The target was a hydrogenase maturation protease from the TACK group: MPEIVVLGIGNDYIGNDSIGVIVARKLRERLPSSVTVMECPSAFDALMNSPDCDIMIIIDSFLSEEPGSLLVEIHERIDEEGHGASQVDPHGIDVDKLMDLIWFFKKSLKKIVFIGVGVDKVDLSEGIAPAVSHGIELAVDLIANEISKLSRE

The starting nanobody, numbered sequentially along its chain, was: DVQLVESGGGLVNPGGSLRLSCAASGRTSSIKLDGWFRQAPGKEREFVVAIYSSGTTFDAVSLEGRFTISRDNAKNTVYLQINSLRPEDTAVYYCASGTSRRLIVGSKGADFDYWGQGTLVTVSS

Folding the sequences together gives this model.
Amino acid sequence: MPEIVVLGIGNDYIGNDSIGVIVARKLRERLPSSVTVMECPSAFDALMNSPDCDIMIIIDSFLSEEPGSLLVEIHERIDEEGHGASQVDPHGIDVDKLMDLIWFFKKSLKKIVFIGVGVDKVDLSEGIAPAVSHGIELAVDLIANEISKLSRE
Amino acid sequence: DVQLVESGGGLVNPGGSLRLSCAASGRTSSIKLDGWFRQAPGKEREFVVAIYSSGTTFDAVSLEGRFTISRDNAKNTVYLQINSLRPEDTAVYYCASGTSRRLIVGSKGADFDYWGQGTLVTVSS
């Protein structure tokens, strides 16, 4: 079984900034203790404080006209010779630059799985809309199912 | 120029299985993602399953693992294996390819650049 780290990006405050943390907390309840689950206030905190691993799953929100939609982006070390299109996450971090830094510092890392839950505003401190809550549950199911498949191999 | 042609559609009984093929020509190393979508009568096109250039796959959770994508690089062909067919699986099935690694689950496929013409799968009652 590969070494897997799950990183929920965001903080404990109410609103869409907490999406990655909420998903990570729900996953911690469903995943075996062999999977490292971390809550990180920023992508740079995740980079600096997470352990090296074979597979890194990064969970955050992303801007979308369809709240609750799920973005999946899979990046593999051998495929990172050029940069494809990327987007700036709601926290102002260029995803391509983050990916380059992760590859540079995480020497065992083979695969990065970015999972985004769609939100229509960067800062929704007034609460989480029902569509976004549904998207959170879908993200939890998607990630748990993928990790379960890796465990059976 | 990438061109995609689906084949293998037809009439099948419930509980049966079917394998669809998507033959690609003009495929380049810039293609990062291949996928299958479907459109049932009167409905919007929906995501079924995708495969990354690495071989990693993602499927729609609502389809309960009945849909499996695979790729034969030697033949430039992407396959869709459909098992335990149900009448609600009746749809036109489309293959698609994209230069982006970006996949939005449940979307109509806006991030895919190349599309086939579709092949009809009909599941009888």
């Amino acid at each position: 079984m590969p070494e897997i780290v799950v990183l929920g990006i965001g903080n404990d405050y109410i609103g869409n900034d907490s999406i990655g943390v909420i998903v990570a907390r729900k996953l911690r309840e469903r995943l075996p203790s062999s999977v490292t689950v971390m809550e990180c206030p920023s992508a740079f905190d995740a980079l600096m404080n997470s352990p090296d691993c074979d597979i890194m799953i990064i969970i955050d929100s992303f801007l979308s006209e369809e709240p609750g939609s799920l973005l999946v982006e899979i990046h593999e070390r051998i495929d990172e010779e050029g940069h494809g299109a990327s987007q700036v996450d709601p926290h102002g971090i260029d995803v391509d630059k983050l990916m380059d830094l992760i590859w540079f510092f995480k020497k065992s890392l083979k695969k990065i799985v970015f999972i985004g839950v769609g939100v229509d505003k960067v800062d929704l401190s007034e609460g989480i809309a029902p569509a976004v809550s549904h998207g959170i549950e879908l993200a939890v199911d998607l990630i748990a199912n993928e990790i379960s498949k890796l465990s059976r191999e | 120029d990438v061109q995609l042609v689906e084949s293998g559609g037809g009439l099948v009984n419930p509980g049966g299985s079917l394998r669809l093929s998507c033959a690609a020509s003009g495929r380049t190393s810039s293609i990062k993602l291949d996928g299958w979508f479907r459109q049932a009568p009167g409905k919007e096109r929906e995501f079924v399953v995708a495969i990354y250039s690495s071989g990693t796959t993602f499927d729609a959770v609502s389809l309960e693992g009945r849909f499996t994508i695979s790729r034969d690089n030697a033949k430039n062909t992407v396959y869709l294996q459909i098992n335990s067919l149900r009448p609600e699986d009746t749809a036109v099935y489309y293959c698609a390819s994209g230069t982006s690694r970006r996949l939005i689950v449940g979307s109509k496929g806006a991030d895919f650049d190349y599309w086939g013409q579709g092949t009809l799968v009909t599941v009888s009652s």

Nothing here was measured; every structure and outcome is a computed prediction.

## Round 1: T56F and T57Y

T56F and T57Y, in CDR2, scored below the starting design, which remained the template, the best design so far. The binder's T56 had packed on target I74 and hydrogen-bonded to E76 and K111. Phenylalanine kept the I74 contact and reached E146, but had no hydroxyl for those bonds. Y57 gained packing and a backbone hydrogen bond with target K149, apparently too little to compensate.

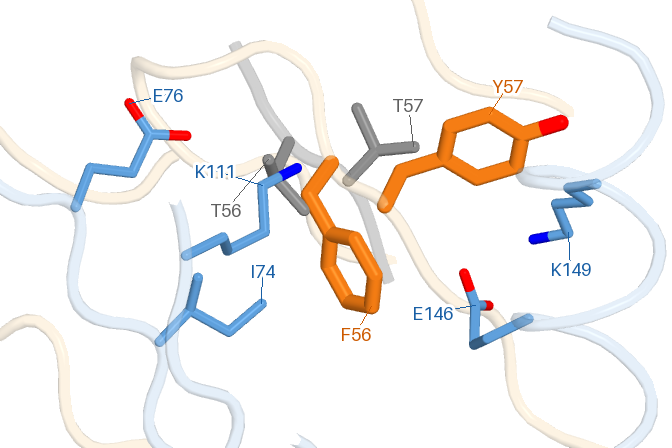
T56F and T57Y near target I74, E76, K111 and K149, with old side chains gray, new ones orange and target residues blue. The close-ups each come from a single predicted structure, whose polar contacts are dashed; the text follows the consensus of the predictions, so the two can differ.

## Round 2: L103Y and V105A

With L103Y and V105A in CDR3, the nanobody was far less likely to bind, by the model. In the template, L103 and V105 paired backbone to backbone with target strand residues V72 and L70, and L103 also packed on V72. The variant could not be placed reliably. Such pairing may depend on side chains that fit alongside it, though either change could have been responsible.

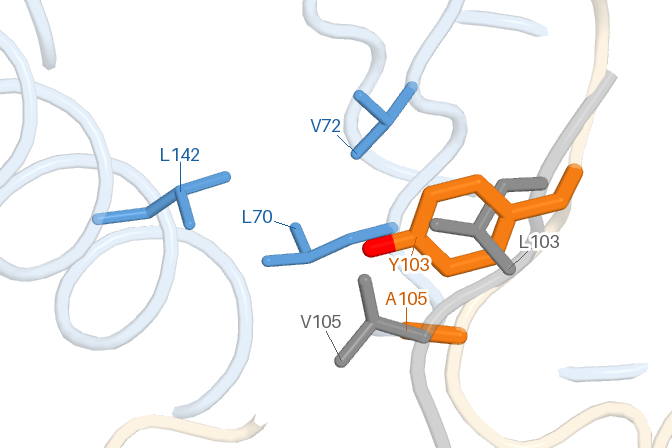
L103Y and V105A beside target L70, V72 and L142.

## Round 3: S54G, I104L and G106V

Together, S54G, I104L and G106V scored about level with the template and were not kept. In CDR2, the hydrogen bond from S54 to target E76 gave way to one from the glycine backbone, and the backbone of T56 also engaged E76. In CDR3, I104 had only grazed the target, whereas leucine packed on its F62 and L71. V106 added a contact with target S69. The extra contacts did not explain the flat result.

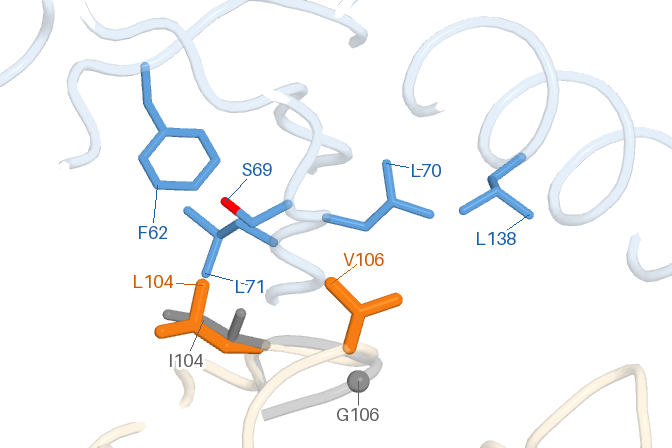
I104L and G106V with target F62, S69, L70 and L71.

## Round 4: S54G, G98S and I104L

S54G, G98S and I104L scored far above the template and replaced it. L104 again lay against target F62 and L71. The backbones of binder G54, G55 and T56 all hydrogen-bonded to target E76, suggesting that a flexible glycine let the loop close around the carboxylate. Position 98, in CDR3, made no lasting contact before or after. Compared with round 3, G98S may have helped indirectly, G106V may have hurt, or both.

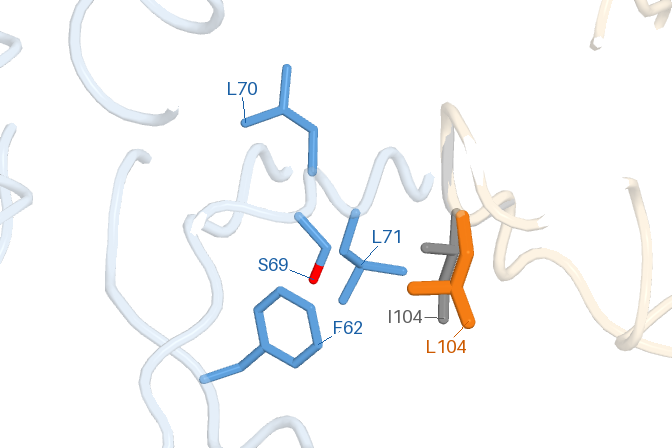
I104L against target F62, S69, L70 and L71.

## Round 5: S53D, F58Y and V105N

The combination of S53D, F58Y and V105N fell far below the new template. The binder's S53 had hydrogen-bonded to target D79; aspartate instead put a negative charge near target E76, and G55 lost its bond there. Repulsion seemed the likeliest cause, since Y58 still packed on target V72 and L142, and N105 retained both pairing and packing with L70.

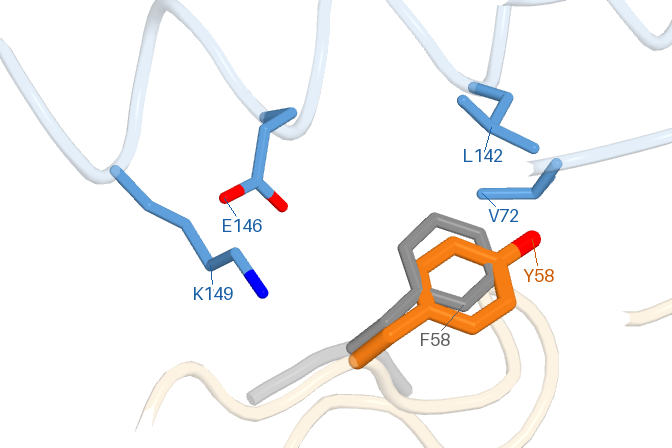
F58Y near target V72, L142, E146 and K149.

## Round 6: G54A, G55L and R102M

By the model, G54A, G55L and R102M made binding far less likely. Both CDR2 glycines had offered their backbones to target E76, but A54 hardly reached it and L55 had no lasting contact. The T56 backbone bond to E76 and the S53 bond to target D79 also disappeared. M102 packed on target L71 as arginine had, so suspicion fell on the turn, which may need conformations that come easily only to glycine.

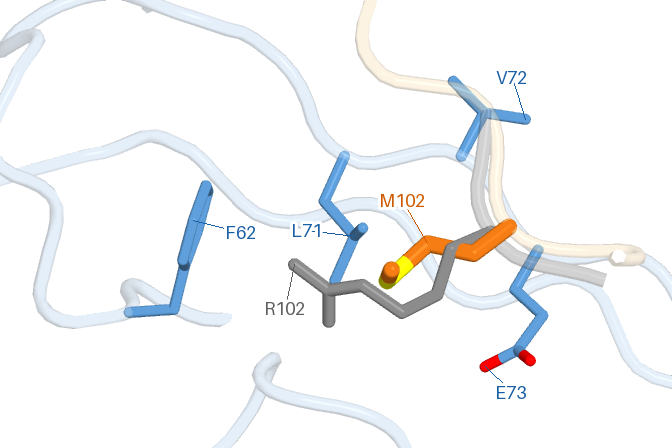
R102M alongside target F62, L71, V72 and E73.

## Round 7: G55L, T56L and R102S

A variant carrying G55L, T56L and R102S scored far below the template. Its position on the target was too uncertain to read contacts from. The leucines replaced residues that had hydrogen-bonded to target E76, and in T56's case to K111 too, while serine shortened the side chain that had rested on target L71. A disrupted CDR2 turn was plausible but unproven.

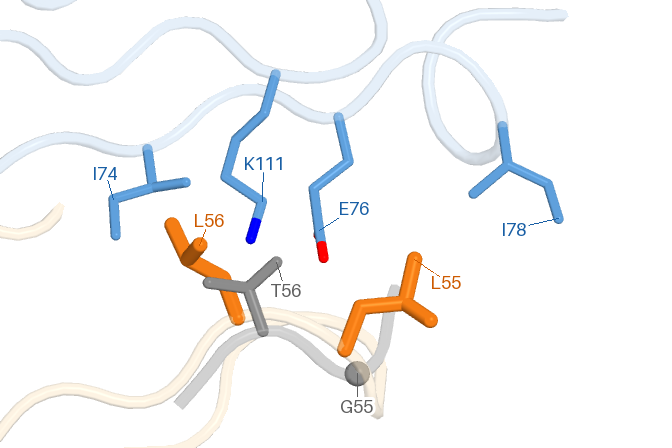
G55L and T56L laid onto the template's pose, near target I74, E76 and K111.

## Round 8: L103G and V105F

L103G with V105F left the design far less likely to bind, by the model. As in round 2, both residues that paired with the target strand were altered, and no dependable pose emerged. Glycine removed the side chain that had covered target V72 and may have loosened the backbone, while phenylalanine may have been too bulky for valine's place against target L70.

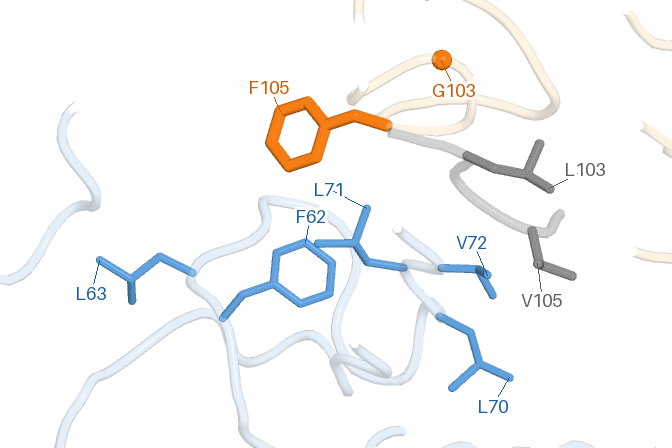
L103G and V105F laid onto the template's pose, by target L70, L71 and V72.

## Round 9: D59T and L103K

The score for D59T and L103K was far below the template's. The binder's D59, in CDR2, had formed a salt bridge with K149 on a target helix, despite lying near the like-charged E146. Threonine only brushed both, and framework residue V61 lost its packing on target N145. K103 kept the backbone bond to target V72 but no longer packed on it. The lost bridge or a charge beside that hydrophobic residue could each have mattered.

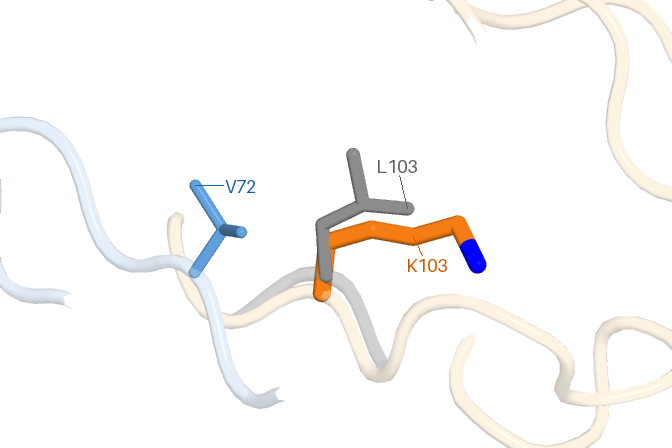
L103K next to target V72.

## Round 10: T57N, R101Y and L104Y

T57N, R101Y and L104Y came in far below the template. In CDR3, R101 had formed salt bridges with target E76 and D79, bonded to the I74 backbone and packed on H75. Tyrosine kept the H75 packing and bonded to the D79 backbone, but could not balance the acidic patch. The CDR2 backbone bonds to E76 vanished as well. N57 and Y104 made much the same contacts as their predecessors, pointing toward the missing arginine.

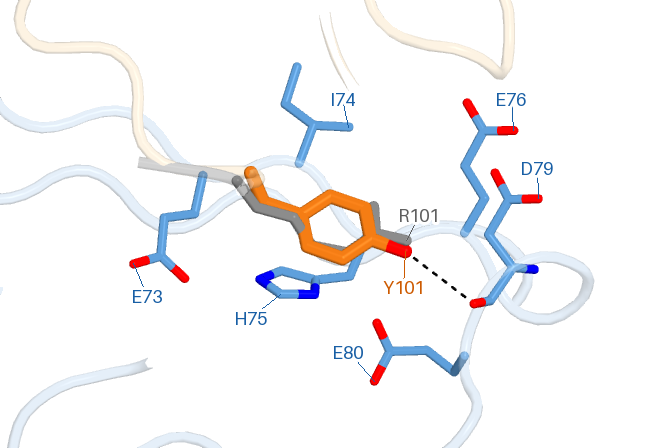
R101Y among target I74, H75, E76, D79 and E80.

## Round 11: Y52F and R101Y

Pairing Y52F with R101Y made binding far less likely, by the model. F52, in CDR2, packed on target I74 just as tyrosine had. Y101 lay against target H75 and D79 without salt bridges, and binder residues 54 to 56 again lost their backbone bonds to E76. Binder R102 gained a salt bridge with target E73, as it also had in round 10, without rescuing the design. R101 therefore seemed to help hold E76 where CDR2 could reach it.

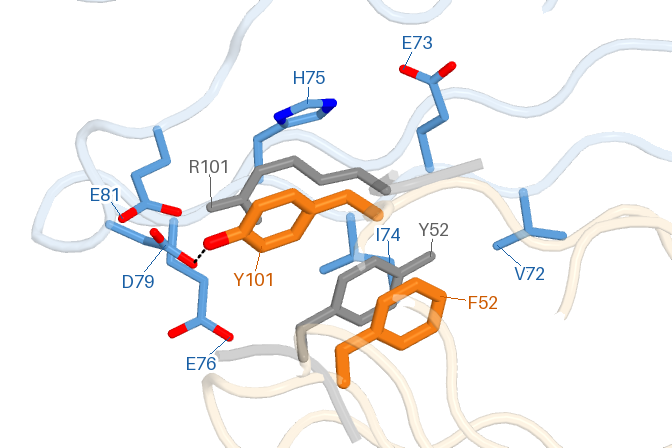
Y52F and R101Y near target I74, H75, E76 and D79.

## Round 12: K32Y and R101F

K32Y and R101F scored far below the template. Position 32, in CDR1, had no lasting target contact as either residue. F101 retained only the packing on target H75, and the nanobody shifted, losing the bonds from its S53 to D79 and its G54 to E76. An aromatic ring apparently could not do the polar work of arginine.

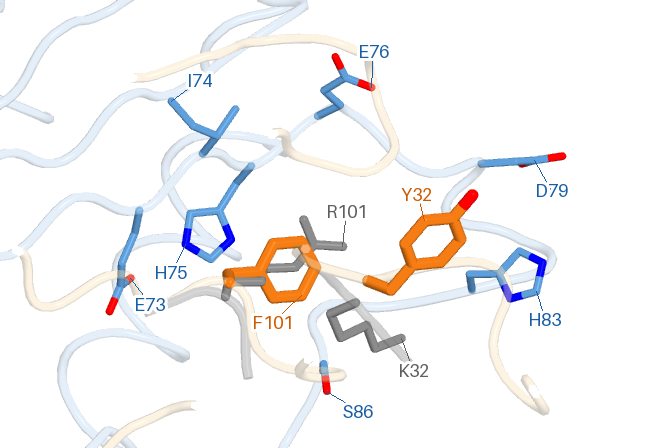
K32Y and R101F, with target I74, H75, E76 and D79.

## Round 13: F58L and F112L

With F58L and F112L, the design scored above the template and took its place. L58, in CDR2, kept phenylalanine's packing on target V72 and L142 and added E146, so a smaller, flexible side chain may have fitted better between strand and helix. CDR3 position 112 had no lasting contact either way, though an indirect effect remained possible. Binder K108 gained packing on target loop residue E66, while L103 lost its packing on V72, which was evidently dispensable here.

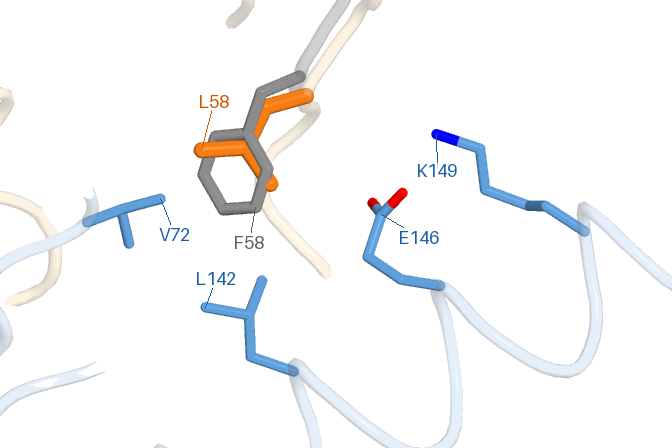
F58L with target V72, L142, E146 and K149.

## Round 14: D59R, R101K and L103G

Against this template, D59R, R101K and L103G were far less likely to give binding, by the model. No reliable pose was found. Arginine reversed the charge that had paired with target K149, and glycine may have loosened the pairing with target V72. Lysine kept the charge at 101 but lacked the broad guanidinium group of R101, which now bridged target E76, D79 and E80. The effects could not be separated.

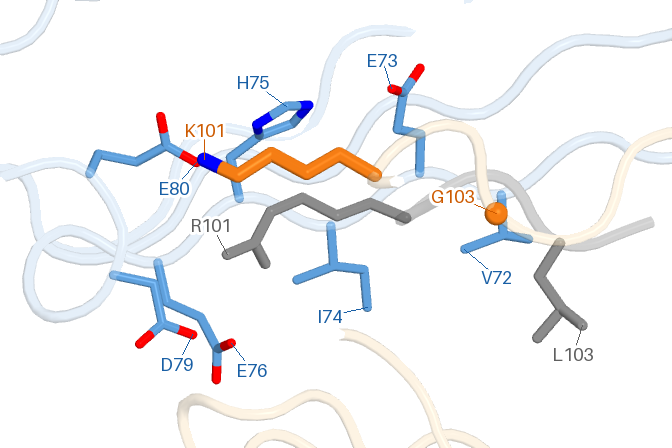
R101K and L103G laid onto the template's pose, near target V72, E76, D79 and E80.

## Round 15: T56V and R101Q

The variant with T56V and R101Q scored far below the template. Valine, shaped like threonine but lacking its hydroxyl, kept the packing on target I74 and lost the bonds to E76 and K111. Neutral Q101 packed on target H75 without salt bridges, and the binder's G54 and G55 also let go of E76. Both changes removed partners of that glutamate, which probably explained the drop.

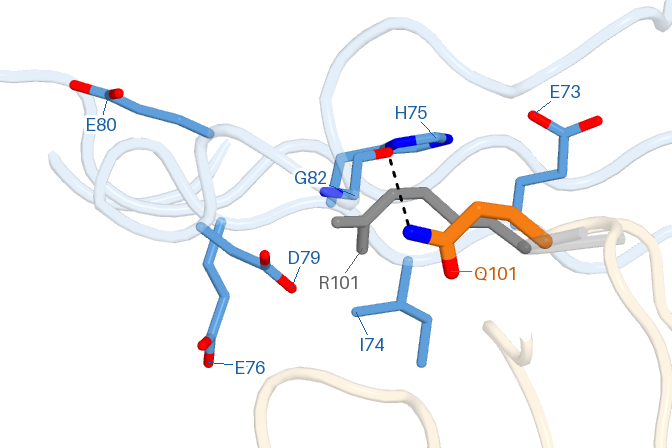
R101Q near target H75, E76, D79 and E80.

## What the predictions favor

The best design came from round 13, carried S54G, F58L, G98S, I104L and F112L, and scored far above the start, with a confidently predicted interface: DVQLVESGGGLVNPGGSLRLSCAASGRTSSIKLDGWFRQAPGKEREFVVAIYSGGTTLDAVSLEGRFTISRDNAKNTVYLQINSLRPEDTAVYYCASSTSRRLLVGSKGADLDYWGQGTLVTVSS

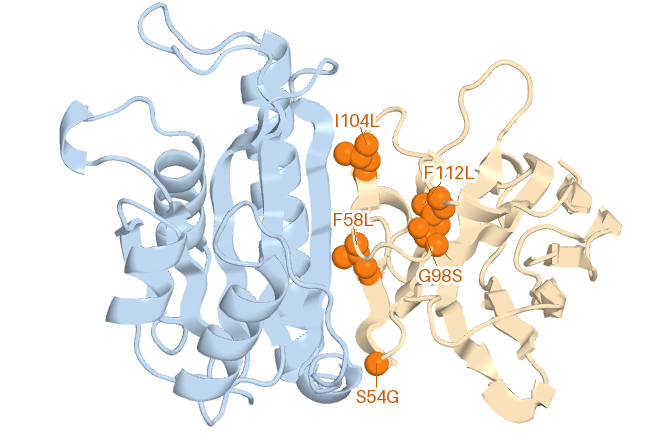
The final complex, with the target pale blue, the binder pale orange and side chains that differ from the start as orange spheres.

The predictions favor a binder that surrounds the target's acidic patch at E76, D79 and E80. That means arginine at binder position 101, serine at 53, glycines at 54 and 55, and threonine at 56, whose hydroxyl also reaches target K111. Along the target strand, they favor backbone pairing from binder L103 and V105 to V72 and L70, with L104 against L71 and an aromatic residue at 52 against I74. At the target helix, they favor leucine at binder position 58 against L142 and aspartate at 59 opposite K149.

They disfavor an acid near target E76, side chains added to the binder's glycine turn, hydrophobic replacements for T56, neutral residues at 101, and large changes of size or charge at 103 and 105. Because every round combined changes, these preferences remain inferences about predicted binding.